# Nanobody substitutions against a Paenibacillus DUF1722 protein

The target is a DUF1722 domain-containing protein from Paenibacillus.

Target sequence: MNQAPQAIPSHLINDRYWKGTLHLFLNHGKLSRFLTDDFIDLQSARIAGDKLKRISAPWSQSEKFLLNLALHLFNERHKVNLSDMDYLDPHNKALAFEALRLRFG

Starting nanobody, numbered sequentially along the chain: QVQLQESGGGLVQPGGSLRLSCAASGFTFNDAYLSWVRQAPGEGREWVSSIVAKFDIAFYAKSVKGRFTIARDNVKNTLYLLMDSLKSDDTAVYYCAKLGEIFDFRNASWGQGTQVTVSS

Folding the sequences together gives this model.
């Protein structure tokens, strides 16, 4: 199927900790490049958060915020500053709000 | 047993809008993984949009993001594709599909398709 994302196991898409994080990784242009086994192992349900944060060092402020949000929704040890939402254009702000709704709503 | 029937296609000018419908039966609509897929003449099938109905989570291909909206009516068991800002590249037969897991088309159930033609 041309342009379709990889299949995602039902138990992850139904999981409150994963569904917001997956929403961001699937729908954001930069983050989607890292939805690969090197960073996100769907079989073992593992995310290489520290590796992603190191790679993100040269990214824009909006990209860094969305990564931090995606990691925080999965694992609270990754912190996020909500004031950094001011860096988001309307499209990325909508992604952030939807991710929060999926995790907490 | 799964039945999917698309409608709402037609001829439209560039910049125009259409709403496609997919009437569904034979499965629990509110728990389904549903998709829109299109096929232009001589091309393979191209994923357009998907929804995880249980959680109302929508996904879009890059080529349609911002122009198309996937939606549903749980009372009518109907999936919609609202298409705005149509371009000639959107000309295709549009299919709806019911999946076993999101983005897994191997065992999908398919409708018959509805033709969308965008031409000046």

All structures and binding outcomes here are computational estimates, and none has been measured.

## 1. What does Phe103Tyr do in CDR3?

Prediction: The variant is predicted to bind worse than the starting design, which remains the parent, the best design so far. Phe103 rests against the target's Pro5, Ile8 and Leu26, whereas the tyrosine variant cannot be placed reliably. Tyrosine keeps the ring but adds a hydroxyl, which probably finds no good hydrogen-bond partner among these nonpolar side chains.

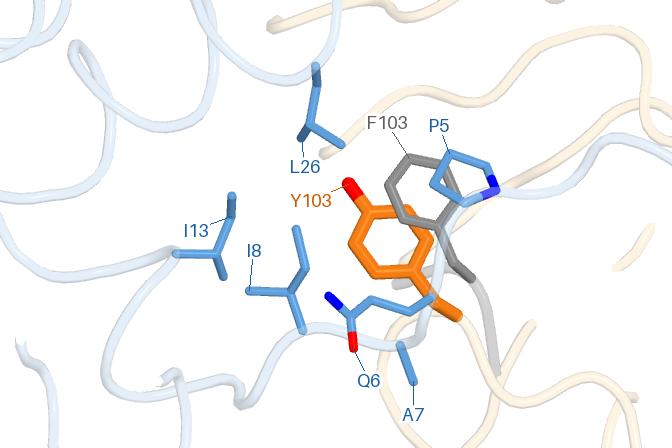
Phe103Tyr overlaid on the parent's pose, with the old side chain in gray, the new one in orange and target residues, including Pro5, Ile8 and Leu26, in blue. The close-ups each come from a single predicted structure, whose polar contacts are dashed; the text goes by what most predictions agree on, which may be fewer bonds.

## 2. How does Glu101Thr in CDR3 affect binding?

Prediction: This design is expected to be a weaker binder, so glutamate stays. Glu101 only grazes the target's Ile8, Pro9 and Ser10, yet with threonine the complex has no dependable arrangement. Such light contacts do not explain the loss, although the shorter, branched side chain may lack the reach or charge needed here.

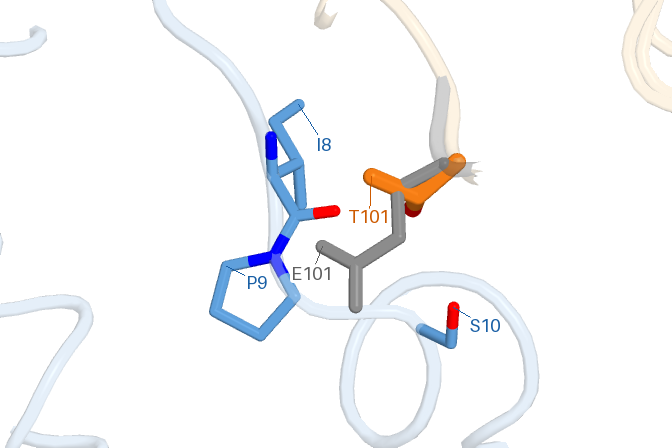
Glu101Thr on the parent's pose, beside target residues Ile8, Pro9 and Ser10.

## 3. What happens with Phe103Gly in CDR3?

Prediction: The nanobody is predicted to bind worse, and the substitution is dropped. Glycine removes the ring that lies against the target's Pro5, Ile8 and Leu26, and no convincing complex emerges. It may also loosen the loop. Together with step 1, this suggests that the patch needs a side chain that is both bulky and nonpolar.

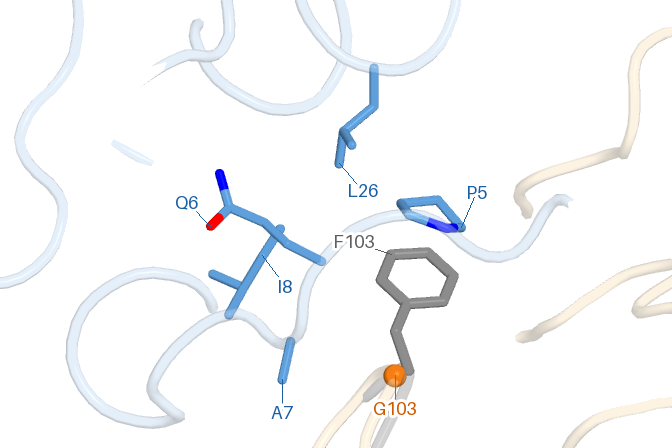
Phe103Gly on the parent's pose, with target residues Pro5 through Ile8 and Leu26.

## 4. What is the effect of Phe55His in CDR2?

Prediction: The variant is predicted to bind better and becomes the parent. Phe55 lies against the target's Asn14, and its backbone hydrogen-bonds to the target's Arg101. His55 keeps both contacts, adds packing against the target's Lys19, and hydrogen-bonds to Asn14 and Lys19. The binder's Tyr33 also gains a hydrogen bond to Asn14. Histidine likely suits this polar patch because it offers a flat ring whose nitrogens can donate and accept hydrogen bonds.

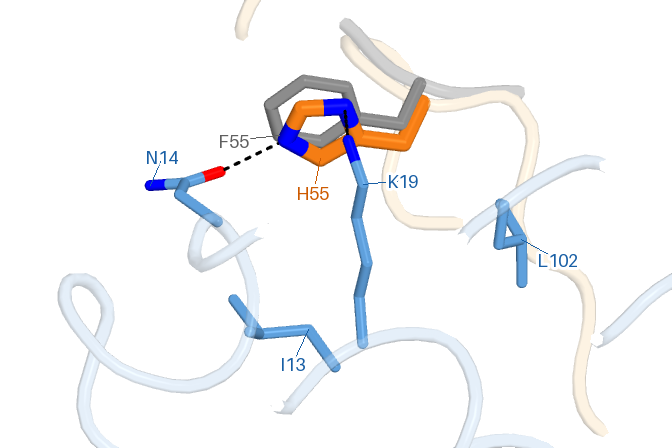
Phe55His among target residues Ile13, Asn14, Lys19 and Leu102.

## 5. How does Ile102Phe in CDR3 fare?

Prediction: A much weaker binder is expected, and the parent is unchanged. Ile102 packs against the target's Ile8, and the two residues share a backbone hydrogen bond. With phenylalanine, the nanobody's placement becomes uncertain. Backbone pairing holds two chains close together, so a larger, rigid ring may not fit where isoleucine does.

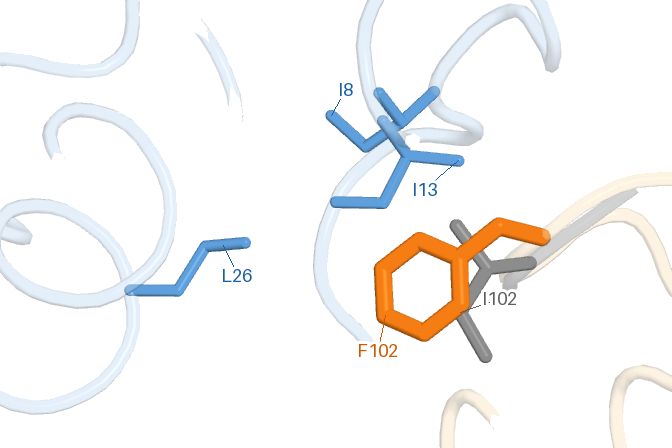
Ile102Phe superimposed on the parent's pose, near target residues Ile8, Ile13 and Leu26.

## 6. What does Ile57Asn change in CDR2?

Prediction: The variant is predicted to bind about as well as the parent, which is kept. Ile57 makes nonpolar contact with the target's Ile13 and Leu102. With Asn57 the nanobody docks differently, the new residue hydrogen-bonding to the target's backbone at Ser32 and Leu35 and resting against Leu35 and Thr36. Because the pose changes, the tie does not show that asparagine suits the original site.

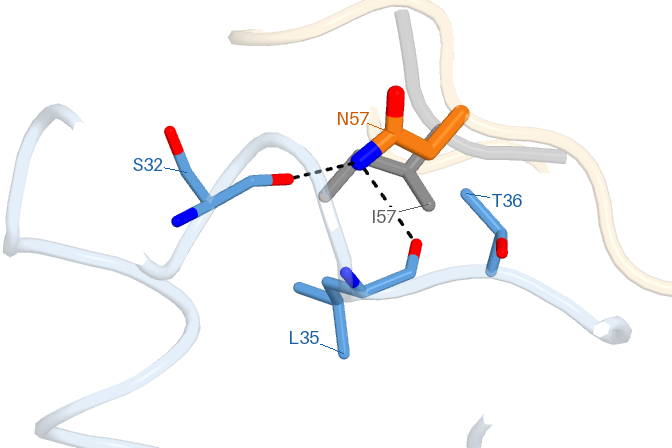
Ile57Asn with the parent overlaid on the new pose, beside target residues Ser32, Leu35 and Thr36.

## 7. What follows from Asp56Lys in CDR2?

Prediction: This design is predicted to bind far worse, so aspartate is retained. Asp56 makes only glancing contact with the target's Glu98 and Arg101, and the lysine variant has no reliable placement. Charges act beyond touching distance, so turning a negative side chain into a positive one near Arg101 could replace attraction with repulsion.

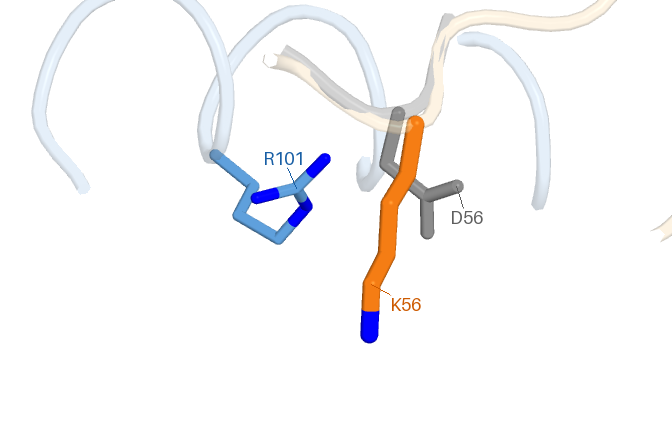
Asp56Lys with the target's Arg101.

## 8. How does His55Asn in CDR2 compare with the parent?

Prediction: The variant is expected to be a far weaker binder, and histidine stays. His55 packs against and hydrogen-bonds to the target's Asn14 and Lys19, while its backbone bonds to the target's Arg101. Asparagine gives no trustworthy model of the complex. Since its amide can also form hydrogen bonds, polarity alone seems insufficient, and the ring's shape and reach probably matter.

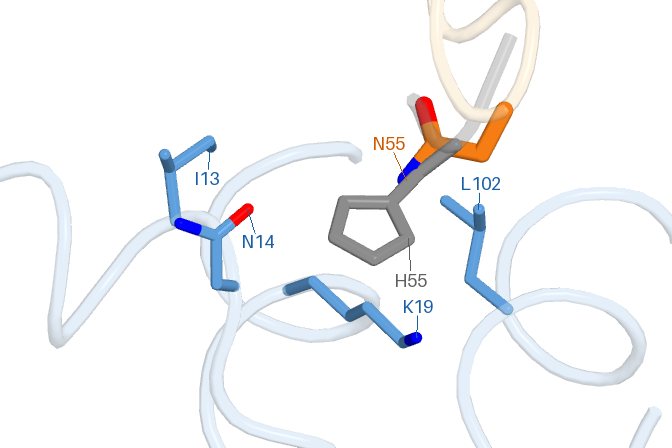
His55Asn on the parent's pose, among target residues Ile13, Asn14, Lys19 and Leu102.

## 9. What does Glu101Asp do in CDR3?

Prediction: The nanobody is predicted to bind much worse, and the substitution is set aside. In this parent, Glu101 lies against the target's Pro9; with aspartate, no clear binding arrangement appears. Aspartate keeps the negative charge but is one carbon shorter, which suggests that side-chain length matters here and that charge cannot make up for it.

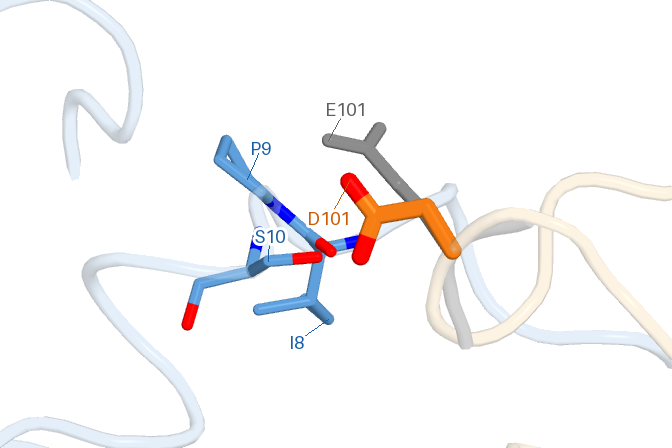
Glu101Asp overlaid on the parent's pose, next to target residues Ile8, Pro9 and Ser10.

## 10. What is the effect of Phe59Met in CDR2?

Prediction: A binder of similar strength is expected, and the parent stands. Phe59 contacts the target's Leu26 and Asn27, while Met59 keeps only Leu26. Elsewhere, the binder's Glu46 gains packing against the target's Gln3, and its His55 loses the hydrogen bond to the target's Lys19. A flexible nonpolar side chain appears able to cover Leu26 about as usefully as a ring.

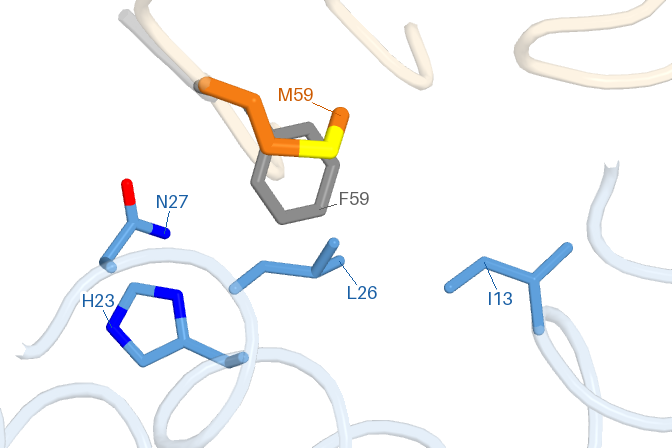
Phe59Met with target residues Ile13, His23, Leu26 and Asn27.

## 11. How does Ile57His in CDR2 fare?

Prediction: This variant is predicted to bind far worse, so isoleucine remains. Ile57 sits against the target's Ile13 and Leu102, and the histidine variant cannot be positioned with confidence. A polar ring is probably a poor match for these aliphatic neighbours. That reading fits step 6, where polar asparagine also fails to preserve the original pose.

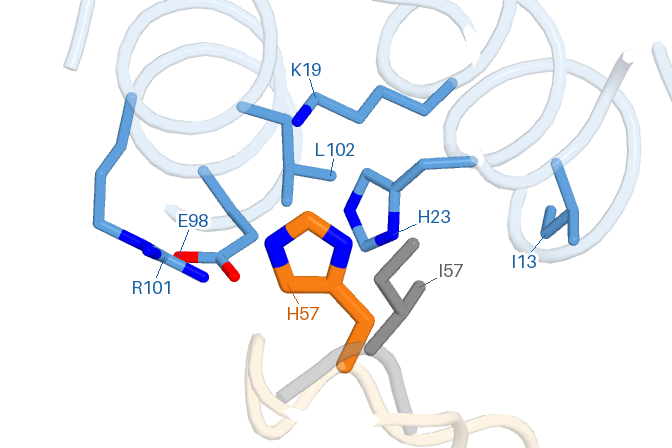
Ile57His on the parent's pose, with target residues including Ile13, His23 and Leu102.

## 12. What happens with Lys54Gln in CDR2?

Prediction: The design is expected to be a weaker binder and is not carried forward. Lysine and glutamine both merely brush the target's Asn14. However, the binder's neighbouring His55 loses both its hydrogen bond and its packing with the target's Lys19, while the binder's Glu46 gains packing against the target's Gln3. The cost may therefore be indirect, arising from how the loop presents His55.

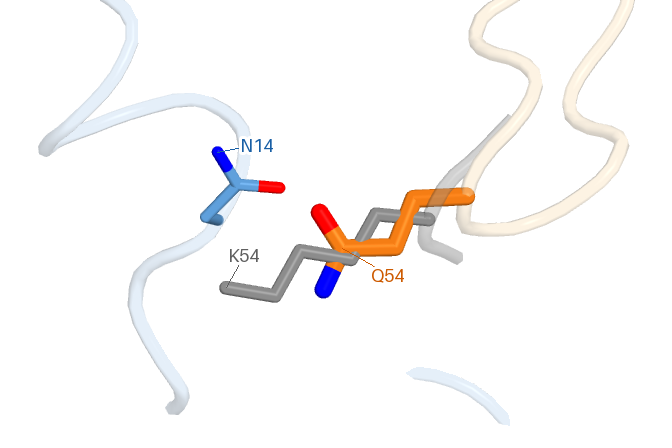
Lys54Gln beside the target's Asn14.

## 13. What does Ala58Leu change in CDR2?

Prediction: The variant is expected to be a stronger binder and becomes the parent, carrying His55 with it. Ala58 skims the target's His23 and Asn27, and Leu58 skims only Asn27. The binder's Glu46 gains packing against the target's Gln3, but that also occurs in steps 10 and 12 without a net benefit. The contacts leave this gain unexplained.

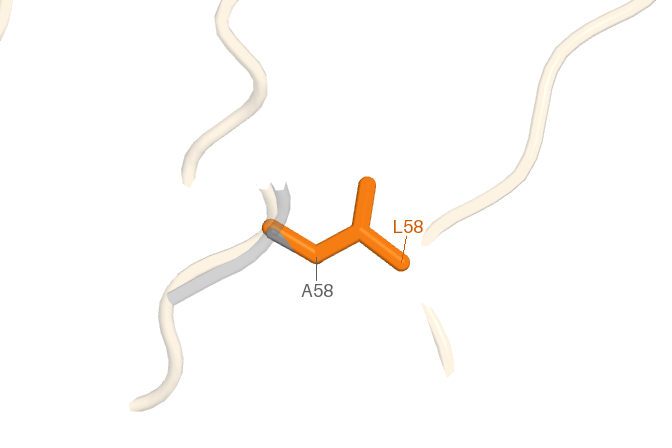
Ala58Leu, with no target residue near enough to be drawn.

## 14. How does Glu101Pro in CDR3 affect binding?

Prediction: The nanobody is predicted to bind far worse, and the parent is kept. Glu101 now both rests against the target's Pro9 and hydrogen-bonds to the target's backbone at Ser10. The proline variant yields no dependable complex. Proline's side chain cannot form such a bond, and its ring restricts the backbone, possibly disturbing the binder's adjacent Ile102 as well.

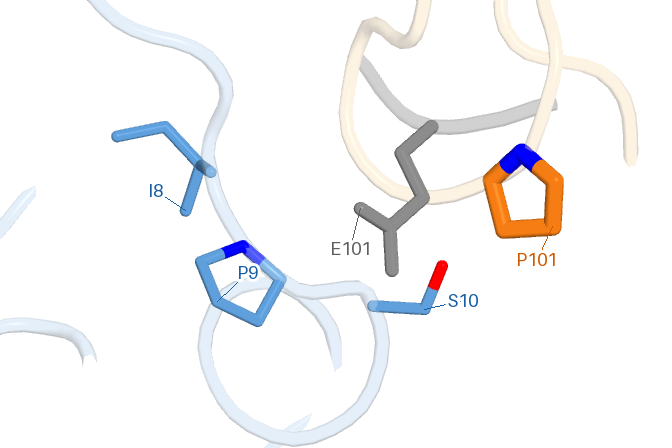
Glu101Pro superimposed on the parent's pose, with target residues Ile8, Pro9 and Ser10.

## 15. What follows from Tyr33Trp in CDR1?

Prediction: A much weaker binder is expected, so tyrosine stays. Tyr33 hydrogen-bonds to the target's Ser10 and Asn14 and packs against its Ile13. With tryptophan, the binding arrangement is unresolved. Tryptophan is aromatic too, but it lacks the hydroxyl that can link these polar partners, and its larger ring system may crowd the site.

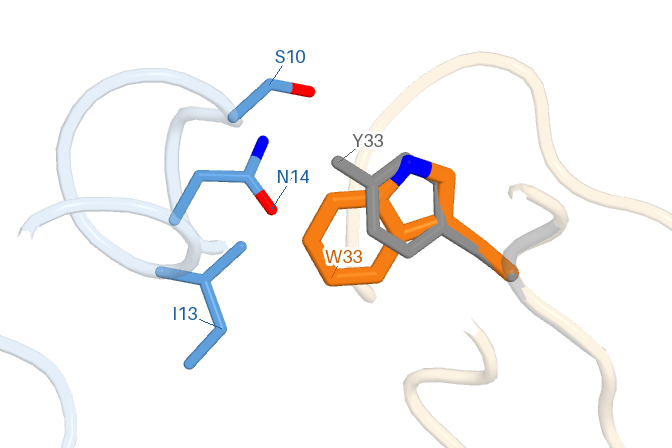
Tyr33Trp on the parent's pose, near target residues Ser10, Ile13 and Asn14.

## 16. What does His55Glu do in CDR2?

Prediction: This design is predicted to bind much worse, and histidine is retained. In the current parent, His55 packs against the target's Asn14 and Lys19, hydrogen-bonds to Asn14, and bonds through its backbone to the target's Arg101. Glu55 trades all of this for a salt bridge with Lys19. The binder's Tyr33 and Phe103 also lose packing against the target's Ile13 and Gln6, respectively. The charge pair apparently cannot replace the ring's wider network.

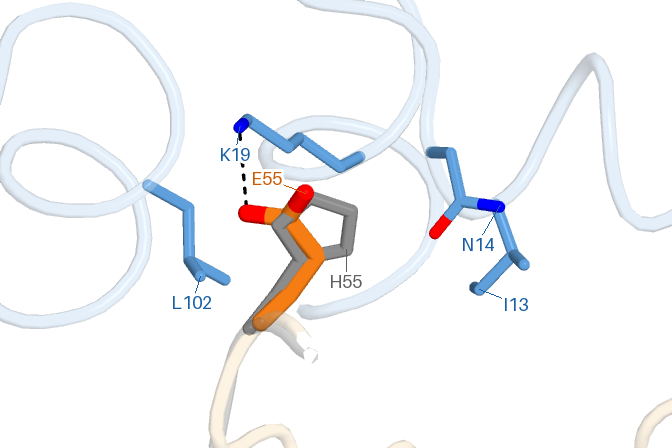
His55Glu among target residues Ile13, Asn14, Lys19 and Leu102.

## 17. How does Glu101Tyr in CDR3 compare with the parent?

Prediction: The variant is expected to be a far weaker binder and is dropped. Glu101 contacts the target's Pro9 and the backbone of its Ser10, whereas tyrosine leaves the nanobody without a reliable position. A bulky, rigid ring probably cannot reproduce that fit. With threonine, aspartate and proline also disfavored, the site seems to depend on glutamate's combination of reach, flexibility and a carboxylate tip.

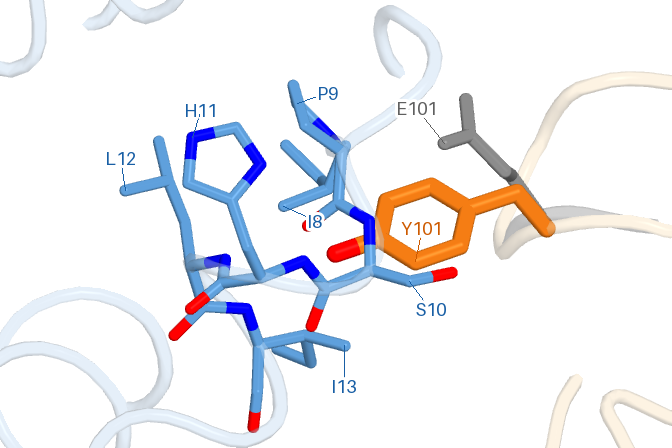
Glu101Tyr overlaid on the parent's pose, alongside target residues Ile8 through Ile13.

## 18. What does Ile102Phe in CDR3 do when the parent carries Leu58?

Prediction: The nanobody is again predicted to bind far worse, so the parent stands. Ile102 packs against the target's Ile8 and pairs with its backbone. Phe102 instead lies against the target's Lys19, Leu22, His23, Leu26 and Leu102, in a different pose. As in step 5, the ring appears incompatible with the original arrangement, and extensive packing elsewhere does not seem to compensate.

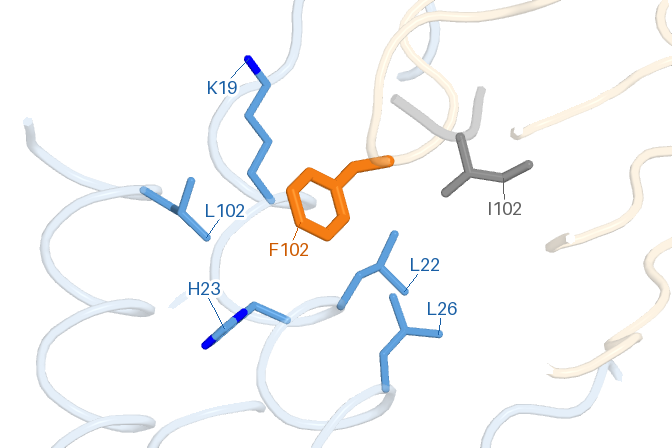
Ile102Phe with the parent overlaid on the new pose, among target residues Lys19, Leu22, His23, Leu26 and Leu102.

## Which design ranks highest?

The best design carries Phe55His and Ala58Leu. It is predicted to bind far better than the starting nanobody, and its interface is modelled with moderate confidence.

Final sequence: QVQLQESGGGLVQPGGSLRLSCAASGFTFNDAYLSWVRQAPGEGREWVSSIVAKHDILFYAKSVKGRFTIARDNVKNTLYLLMDSLKSDDTAVYYCAKLGEIFDFRNASWGQGTQVTVSS

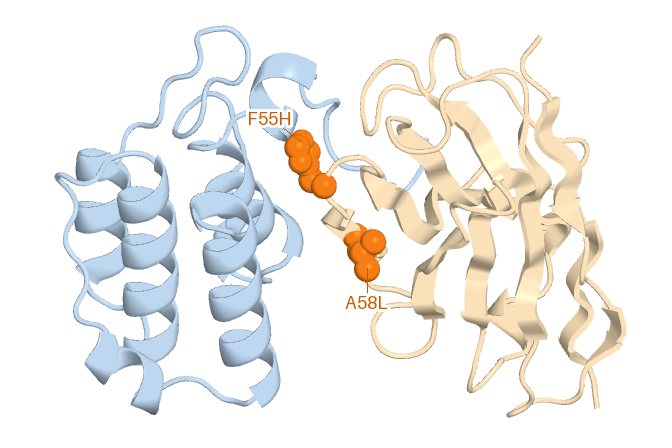
The whole final complex, with the target in pale blue, the binder in pale orange and the side chains from Phe55His and Ala58Leu as orange spheres.

## What does this target want from a binder?

The predictions favor a close fit along the target's N-terminal loop. The binder's framework residues Val37, Arg45, Glu46, Trp47 and Trp110, with Phe105 of CDR3, hold the target's Met1 through Pro5, although no step tests these positions. Farther along, CDR3 does best with a long, acidic glutamate at 101, an aliphatic isoleucine at 102 paired with the target's Ile8, and a nonpolar ring at 103.

Against the target's helices, the favored binder combines packing with hydrogen bonds. Its Tyr33 and His55 both engage the target's Asn14, while its Ile57 covers the target's Ile13 and Leu102. Binder position 59 accepts phenylalanine or methionine. Leu58, Lys54 and Asp56 in the binder are preferred over the alternatives tried, despite making little direct contact.

The predictions argue against reversing the charge at binder position 56, enlarging the side chain at 33 or 102, replacing the glutamate at 101, giving up the histidine ring at 55, or removing the ring at 103. They also favor keeping polar groups out of the nonpolar contacts at 57 and 103.